The target is lithostathine-1-like, from Gigantopelta aegis.

Target sequence: MCYRLGLDKKNHDDAMAACQNDGGFLIRIDSQKKHDYFAELYQENVMSTSSQLWIDGDDSDDEDEWRFTDGTLMTYTHWASSEPDHNGDCVRIRLRNQKVEWWDDNCDRIHEYICETPTA

Starting minibinder: RRSLEEILRLPPNPTPAEALRAARRVAAARPGLTIWFSEEGRVWVRDADGEAVLEFDLADLAAGKAYRLRQ

Computed backbone of the complex, before any changes:
Amino acid sequence: MCYRLGLDKKNHDDAMAACQNDGGFLIRIDSQKKHDYFAELYQENVMSTSSQLWIDGDDSDDEDEWRFTDGTLMTYTHWASSEPDHNGDCVRIRLRNQKVEWWDDNCDRIHEYICETPTA
Amino acid sequence: RRSLEEILRLPPNPTPAEALRAARRVAAARPGLTIWFSEEGRVWVRDADGEAVLEFDLADLAAGKAYRLRQ
């Protein structure tokens, strides 16, 4: 898999569409190893320390059932300690207090994003 | 228009962090450039034709090996 950083801020639907134009989707962080790799990139300033990033994941169909866009239930998550707080249906990541963690957020907010594609 | 070398501003033996910050600077400075990563730690910036104008491997940089900047 190859990944693209989306520096042009978009809402969640538009970010997903941009990734689909690559032939992929918003990144699916489905393991601790994958989370740790992108957390390191965050802390090394590839993503701005004030940036928030859209990733694949929503609970729009059923509250508290977080799914990737292919309908697969998300079994790995890395929620911040008080999250999800049900203020939004989409998943974003951010650096906070020197940790990279997940929040649920309003899907209409604009953020940077990461796409995942099968090949470069 | 500033050259990629002027925007890049990397030392000859950059750390992985320096190189990653430079890749973001380059991708932000010119329309049509995109920044890409692999799971194996390779990073490249592509132009609109899909050609890499900057590429490096994070492990190679940590070992003191060079990055590649296209002319």

All structures and binding effects here are computed, not measured, and could be mistaken.

### Trial 1: F37E

All told, the F37E variant is predicted to bind far more weakly than the starting design, our current lead. Binder F37, in strand 1, makes a backbone hydrogen bond with target Y3 and rests against target Y3 and L41. With glutamate there is no reliable pose, plausibly because burying a charge there is costly.

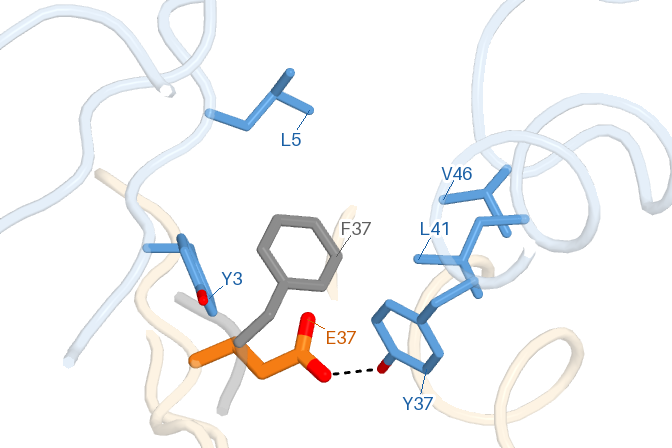
F37E near target Y3 and L41, with the old side chain gray, the new one orange and target residues blue. In every panel, a dashed line is a polar contact in that particular model; the text follows the consensus of the predictions, so the two can differ.

### Trial 2: L20E and R21K

Against the current lead, the L20E/R21K variant's predicted binding is worse. In helix 2, E20 still reaches target V46 but trades target E44 for N45, while K21 loses arginine's contact with N45. A carboxylate probably suits valine poorly, though either mutation could be responsible.

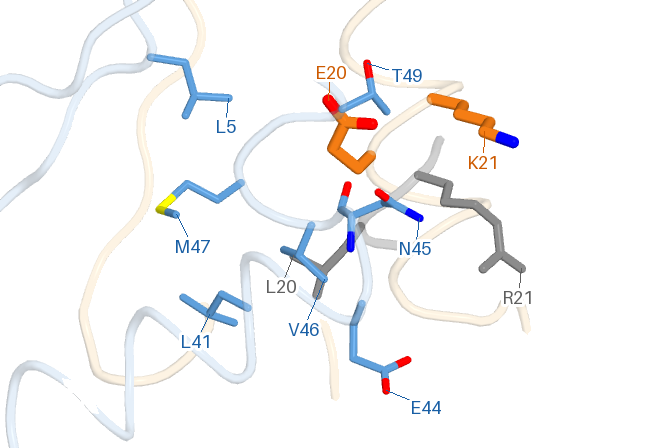
L20E and R21K beside target E44, N45 and V46.

### Trial 3: R24V and A27V

Putting R24V and A27V in helix 2 leaves modelled binding about as is. Binder R24 forms a salt bridge with target E112 and hydrogen-bonds to the target's V46 backbone. Valine gives those up and lies against target L5 and L7, while binder V27 also meets L7. New nonpolar contact may offset the polar losses, but the pair is not kept.

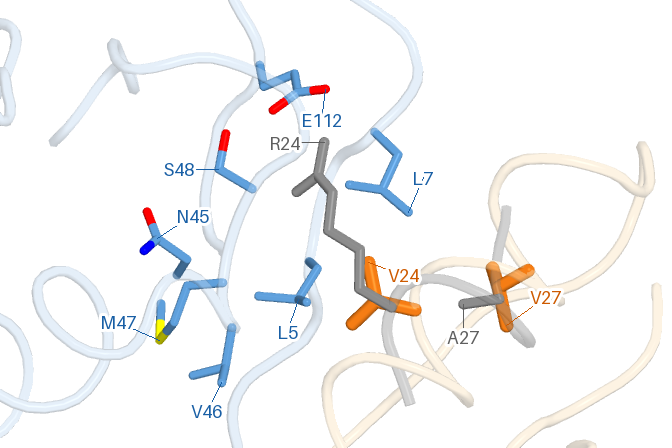
R24V and A27V near target L5, L7 and E112.

### Trial 4: F37P and E39W

What F37P with E39W does to predicted binding is reduce it sharply. No dependable complex emerges. Proline lacks an amide hydrogen and fits strands poorly, so it may disrupt the pairing with target Y3, although the loop mutation at 39 is not separated out here.

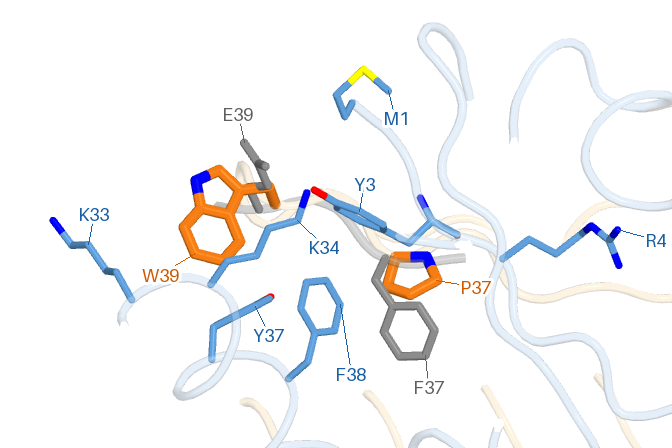
F37P and E39W with target Y3, K34 and Y37.

### Trial 5: F37L

With F37L, the binder is expected to grip about the same, so the current lead stays. Leucine preserves the backbone bond to target Y3 and nestles against target L5 and L41. An aromatic ring appears optional if another sizeable hydrophobe replaces it.

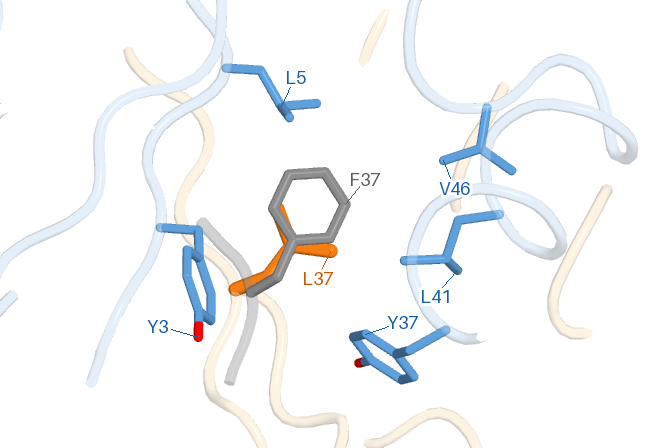
F37L among target Y3, L5 and L41.

### Trial 6: A27L and F37A

Overall, the A27L/F37A variant binds more weakly in the prediction. Binder L27 reaches target L7, while A37 keeps the backbone bond but loses the side-chain contacts with target Y3 and L41. The likely reading is that strand pairing needs hydrophobic support that a methyl group cannot give.

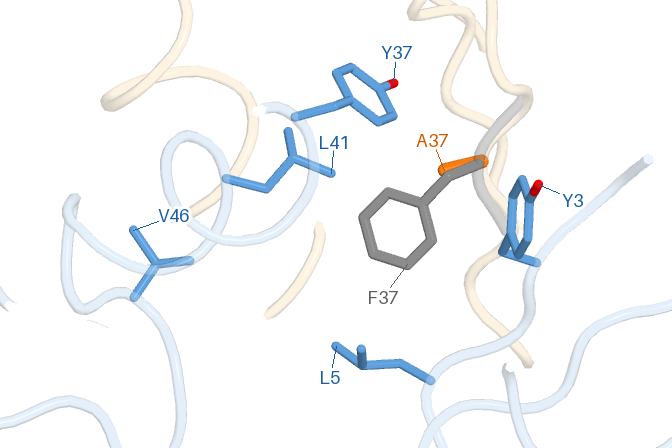
F37A facing target Y3 and L41.

### Trial 7: F37Q

Compared with the current lead, F37Q has worse computed binding. The binder cannot be placed with confidence. Glutamine is neutral and roughly leucine-sized, which suggests that polarity is unwelcome here even without a charge.

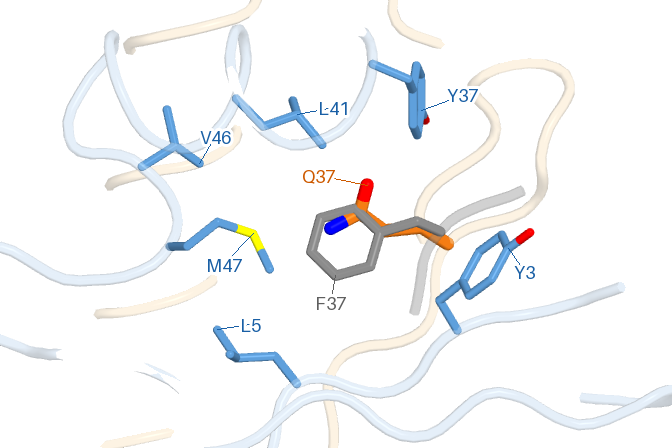
F37Q near target Y3, L5 and L41.

### Trial 8: E39K

E39K, in the loop after strand 1, leaves predicted binding essentially unchanged and is not adopted. Glutamate hydrogen-bonds to target Y3, whereas lysine only grazes target Y3 and Y37. Since even a charge reversal is tolerated, that bond probably contributes little.

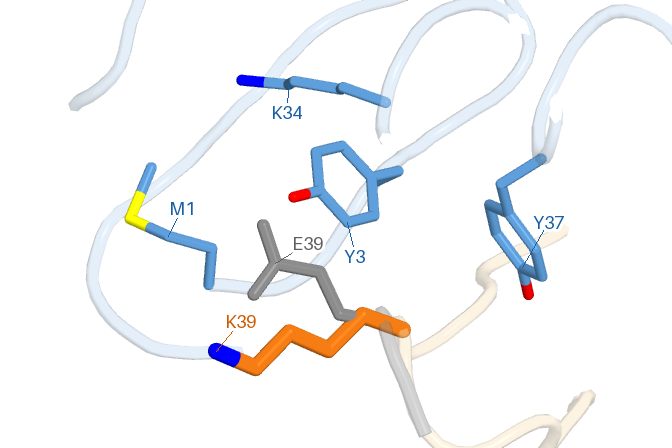
E39K beside target Y3 and Y37.

### Trial 9: G41A and L58F

G41A and L58F together do essentially nothing to modelled binding, and neither is kept. In strand 2, A41 skims target Y37 just as glycine does. In helix 3, F58 loses leucine's faint contact with target L41. Both sites seem peripheral, and losses elsewhere, including binder R24's salt bridge, carry no evident cost.

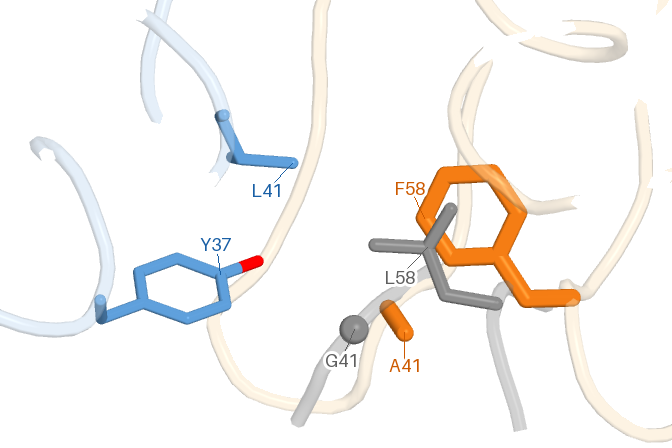
G41A and L58F with target Y37 and L41.

### Trial 10: L20D

With L20D, the predicted grip is worse. Leucine's contacts with target E44 and V46 give way to an uncertain pose. Aspartate would cover the valine poorly and could repel the glutamate, consistent with the acidic substitution in trial 2.

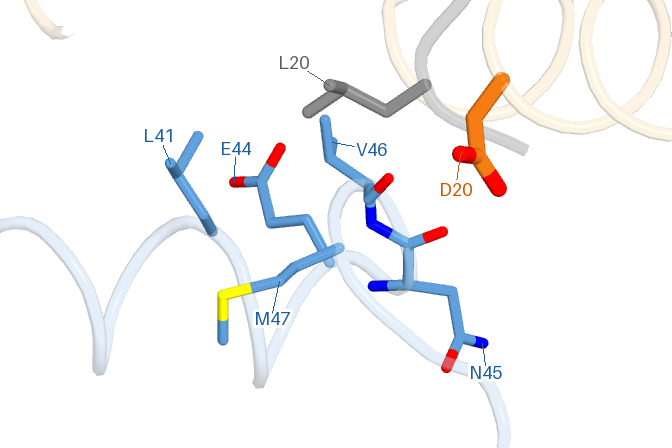
L20D near target E44 and V46.

### Trial 11: R24Y and W44K

On balance, the R24Y/W44K variant is expected to bind more weakly. Binder Y24 touches target L5 and V46 but cannot form the salt bridge. In strand 2, K44 surrenders most of tryptophan's contact with target C2 and A120. Binder I35 also loses its pairing with target L5, so several causes are possible.

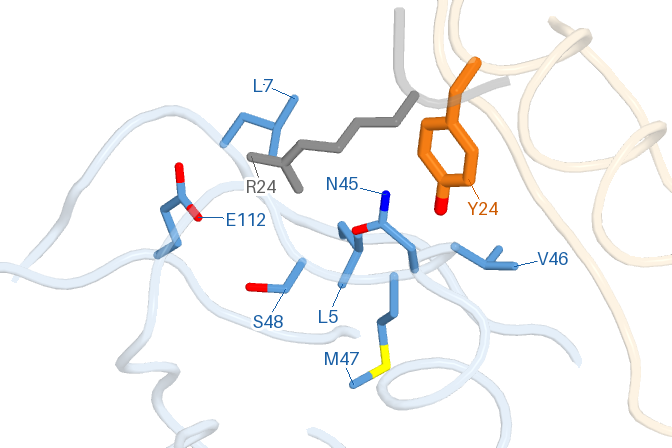
R24Y among target L5, V46 and E112.

### Trial 12: L20F

L20F strengthens predicted binding, and this variant replaces the starting design as the current lead. Phenylalanine stays on target V46 and no longer meets target E44, while binder R24 loses its salt bridge. A larger nonpolar face may suit this patch, but the contacts alone do not explain the gain.

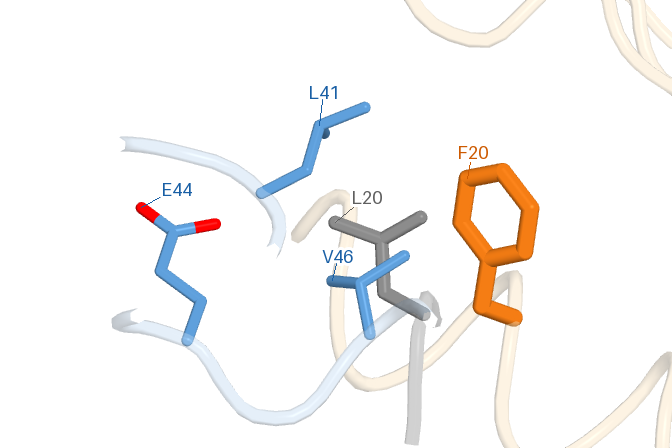
L20F beside target L41, E44 and V46.

### Trial 13: F37K and S38G

The effect of F37K with S38G is a large drop in computed binding. In the current lead, binder F37 sits among target Y3, L5, F38 and L41. Lysine keeps the backbone pairing but leaves that cluster, hydrogen-bonding to target Y37 and touching target M47. Binder G38 loses serine's backbone bond to target Y37. Lost hydrophobic contact and a floppier strand could both contribute.

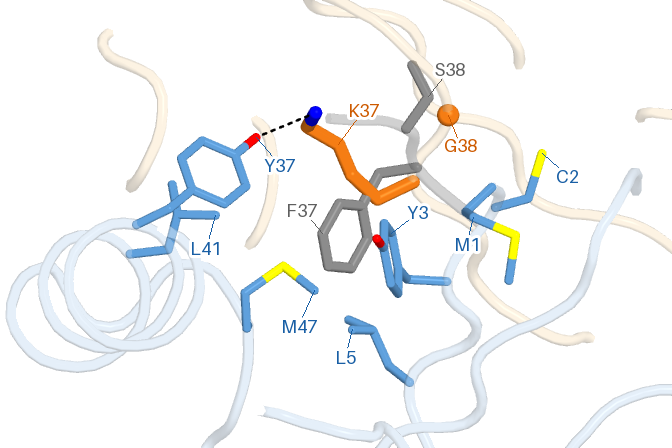
F37K and S38G near target Y3, Y37 and M47.

### Trial 14: R24N and I35Y

With R24N and I35Y, the modelled grip is far worse. Binder residue 24 shifts its hydrogen bond from the target's N45 backbone to that of M47. In strand 1, Y35 still pairs with target L5 but no longer packs against it. Tyrosine may be too bulky there, though neither mutation is tested alone.

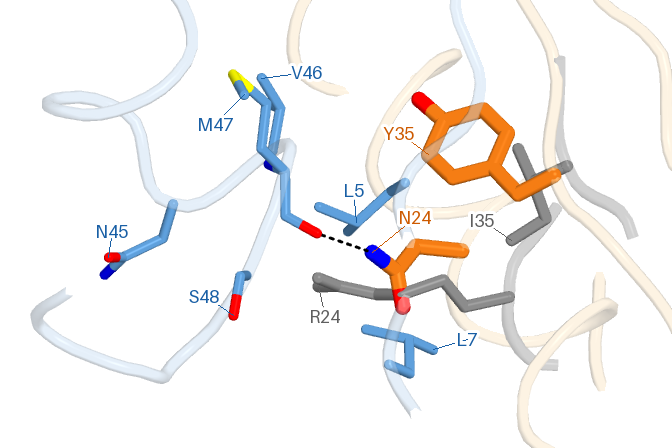
I35Y and R24N with target L5, N45 and M47.

### Trial 15: R24V and E39W

All told, the R24V/E39W variant is predicted to bind about as well as the current lead, which stays. Binder V24 exchanges the bond to target N45 for contact with target L7. Binder W39 leaves target Y3 to lie along target K33, K34 and Y37. These trades may cancel out, and the tolerance of tryptophan points toward proline as the problem in trial 4.

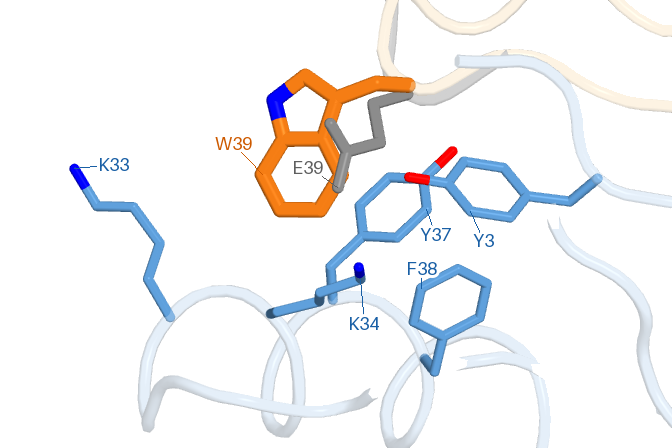
E39W alongside target K33, K34 and Y37.

### Trial 16: I35M and E39D

Set against the current lead, I35M/E39D has better predicted binding, and both mutations carry forward. Flexible M35 preserves the pairing and packing with target L5. The shorter D39 moves from target Y3 and Y37 to target M1, making hydrogen bonds that include a backbone-to-backbone one. Binder R21 also gains a bond to the target's E44 backbone. Extended strand pairing is a plausible cause, but the credit belongs to the pair.

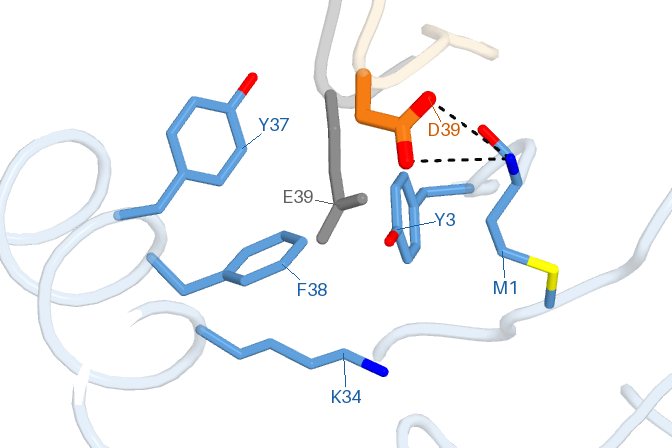
E39D near target M1, Y3 and Y37.

### Trial 17: L8A and F37L

Adding L8A and F37L strengthens modelled binding, so both are kept. Binder position 8, in helix 1, has no lasting target contact either way. L37 retains the backbone bond to target Y3 but loses the ring's packing. Meanwhile binder P16 meets target V46, binder F20 gains target L5 and M47, and binder R21 and R24 lose hydrogen bonds. Helix 2 may be settling differently. F37L alone is neutral in trial 5, so the gain could depend on L8A or on the mutations kept since.

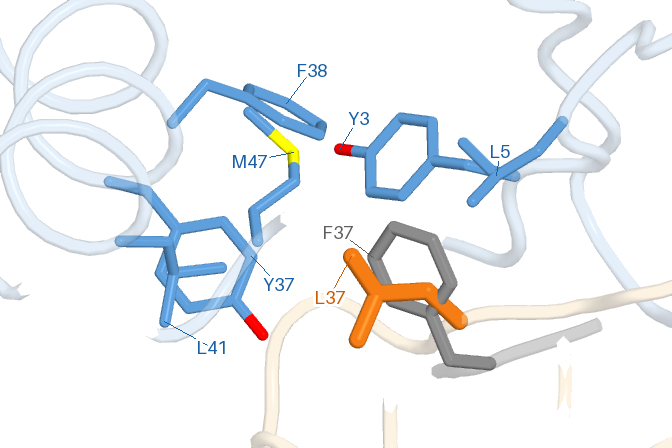
F37L among target Y3, L5, L41 and M47.

### The resulting design

The best design carries L8A, L20F, I35M, F37L and E39D. It has a confidently modelled interface and is predicted to bind far better than the start.

Final sequence: RRSLEEIARLPPNPTPAEAFRAARRVAAARPGLTMWLSDEGRVWVRDADGEAVLEFDLADLAAGKAYRLRQ

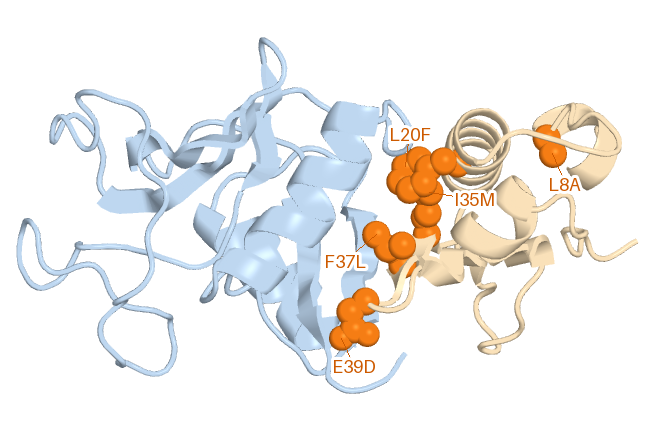
The final complex, with the target pale blue, the binder pale orange and the mutated side chains as orange spheres.

### What this target wants

The predictions favor a binder strand paired along the target's N-terminal stretch, with binder positions 35, 37 and 39 bonding to the backbones of target L5, Y3 and M1. Position 35 suits methionine or isoleucine, and 37 needs a substantial hydrophobe such as leucine or phenylalanine. Position 39 is permissive, with aspartate in the best design. Binder W36, never mutated, spreads over target C2, Y3, R4, D22, T117 and A120, while binder W44 also covers C2 and A120.

On helix 2, the predictions favor phenylalanine at 20, against target L5, V46, M47 and S48. Binder R24's salt bridge appears dispensable.

Avoid charged, polar or tiny residues and proline at binder position 37, and acids at 20. Tyrosine at 35, glycine at 38, lysine at 44, and tyrosine or asparagine at 24 are also suspect, though each appears only alongside another mutation.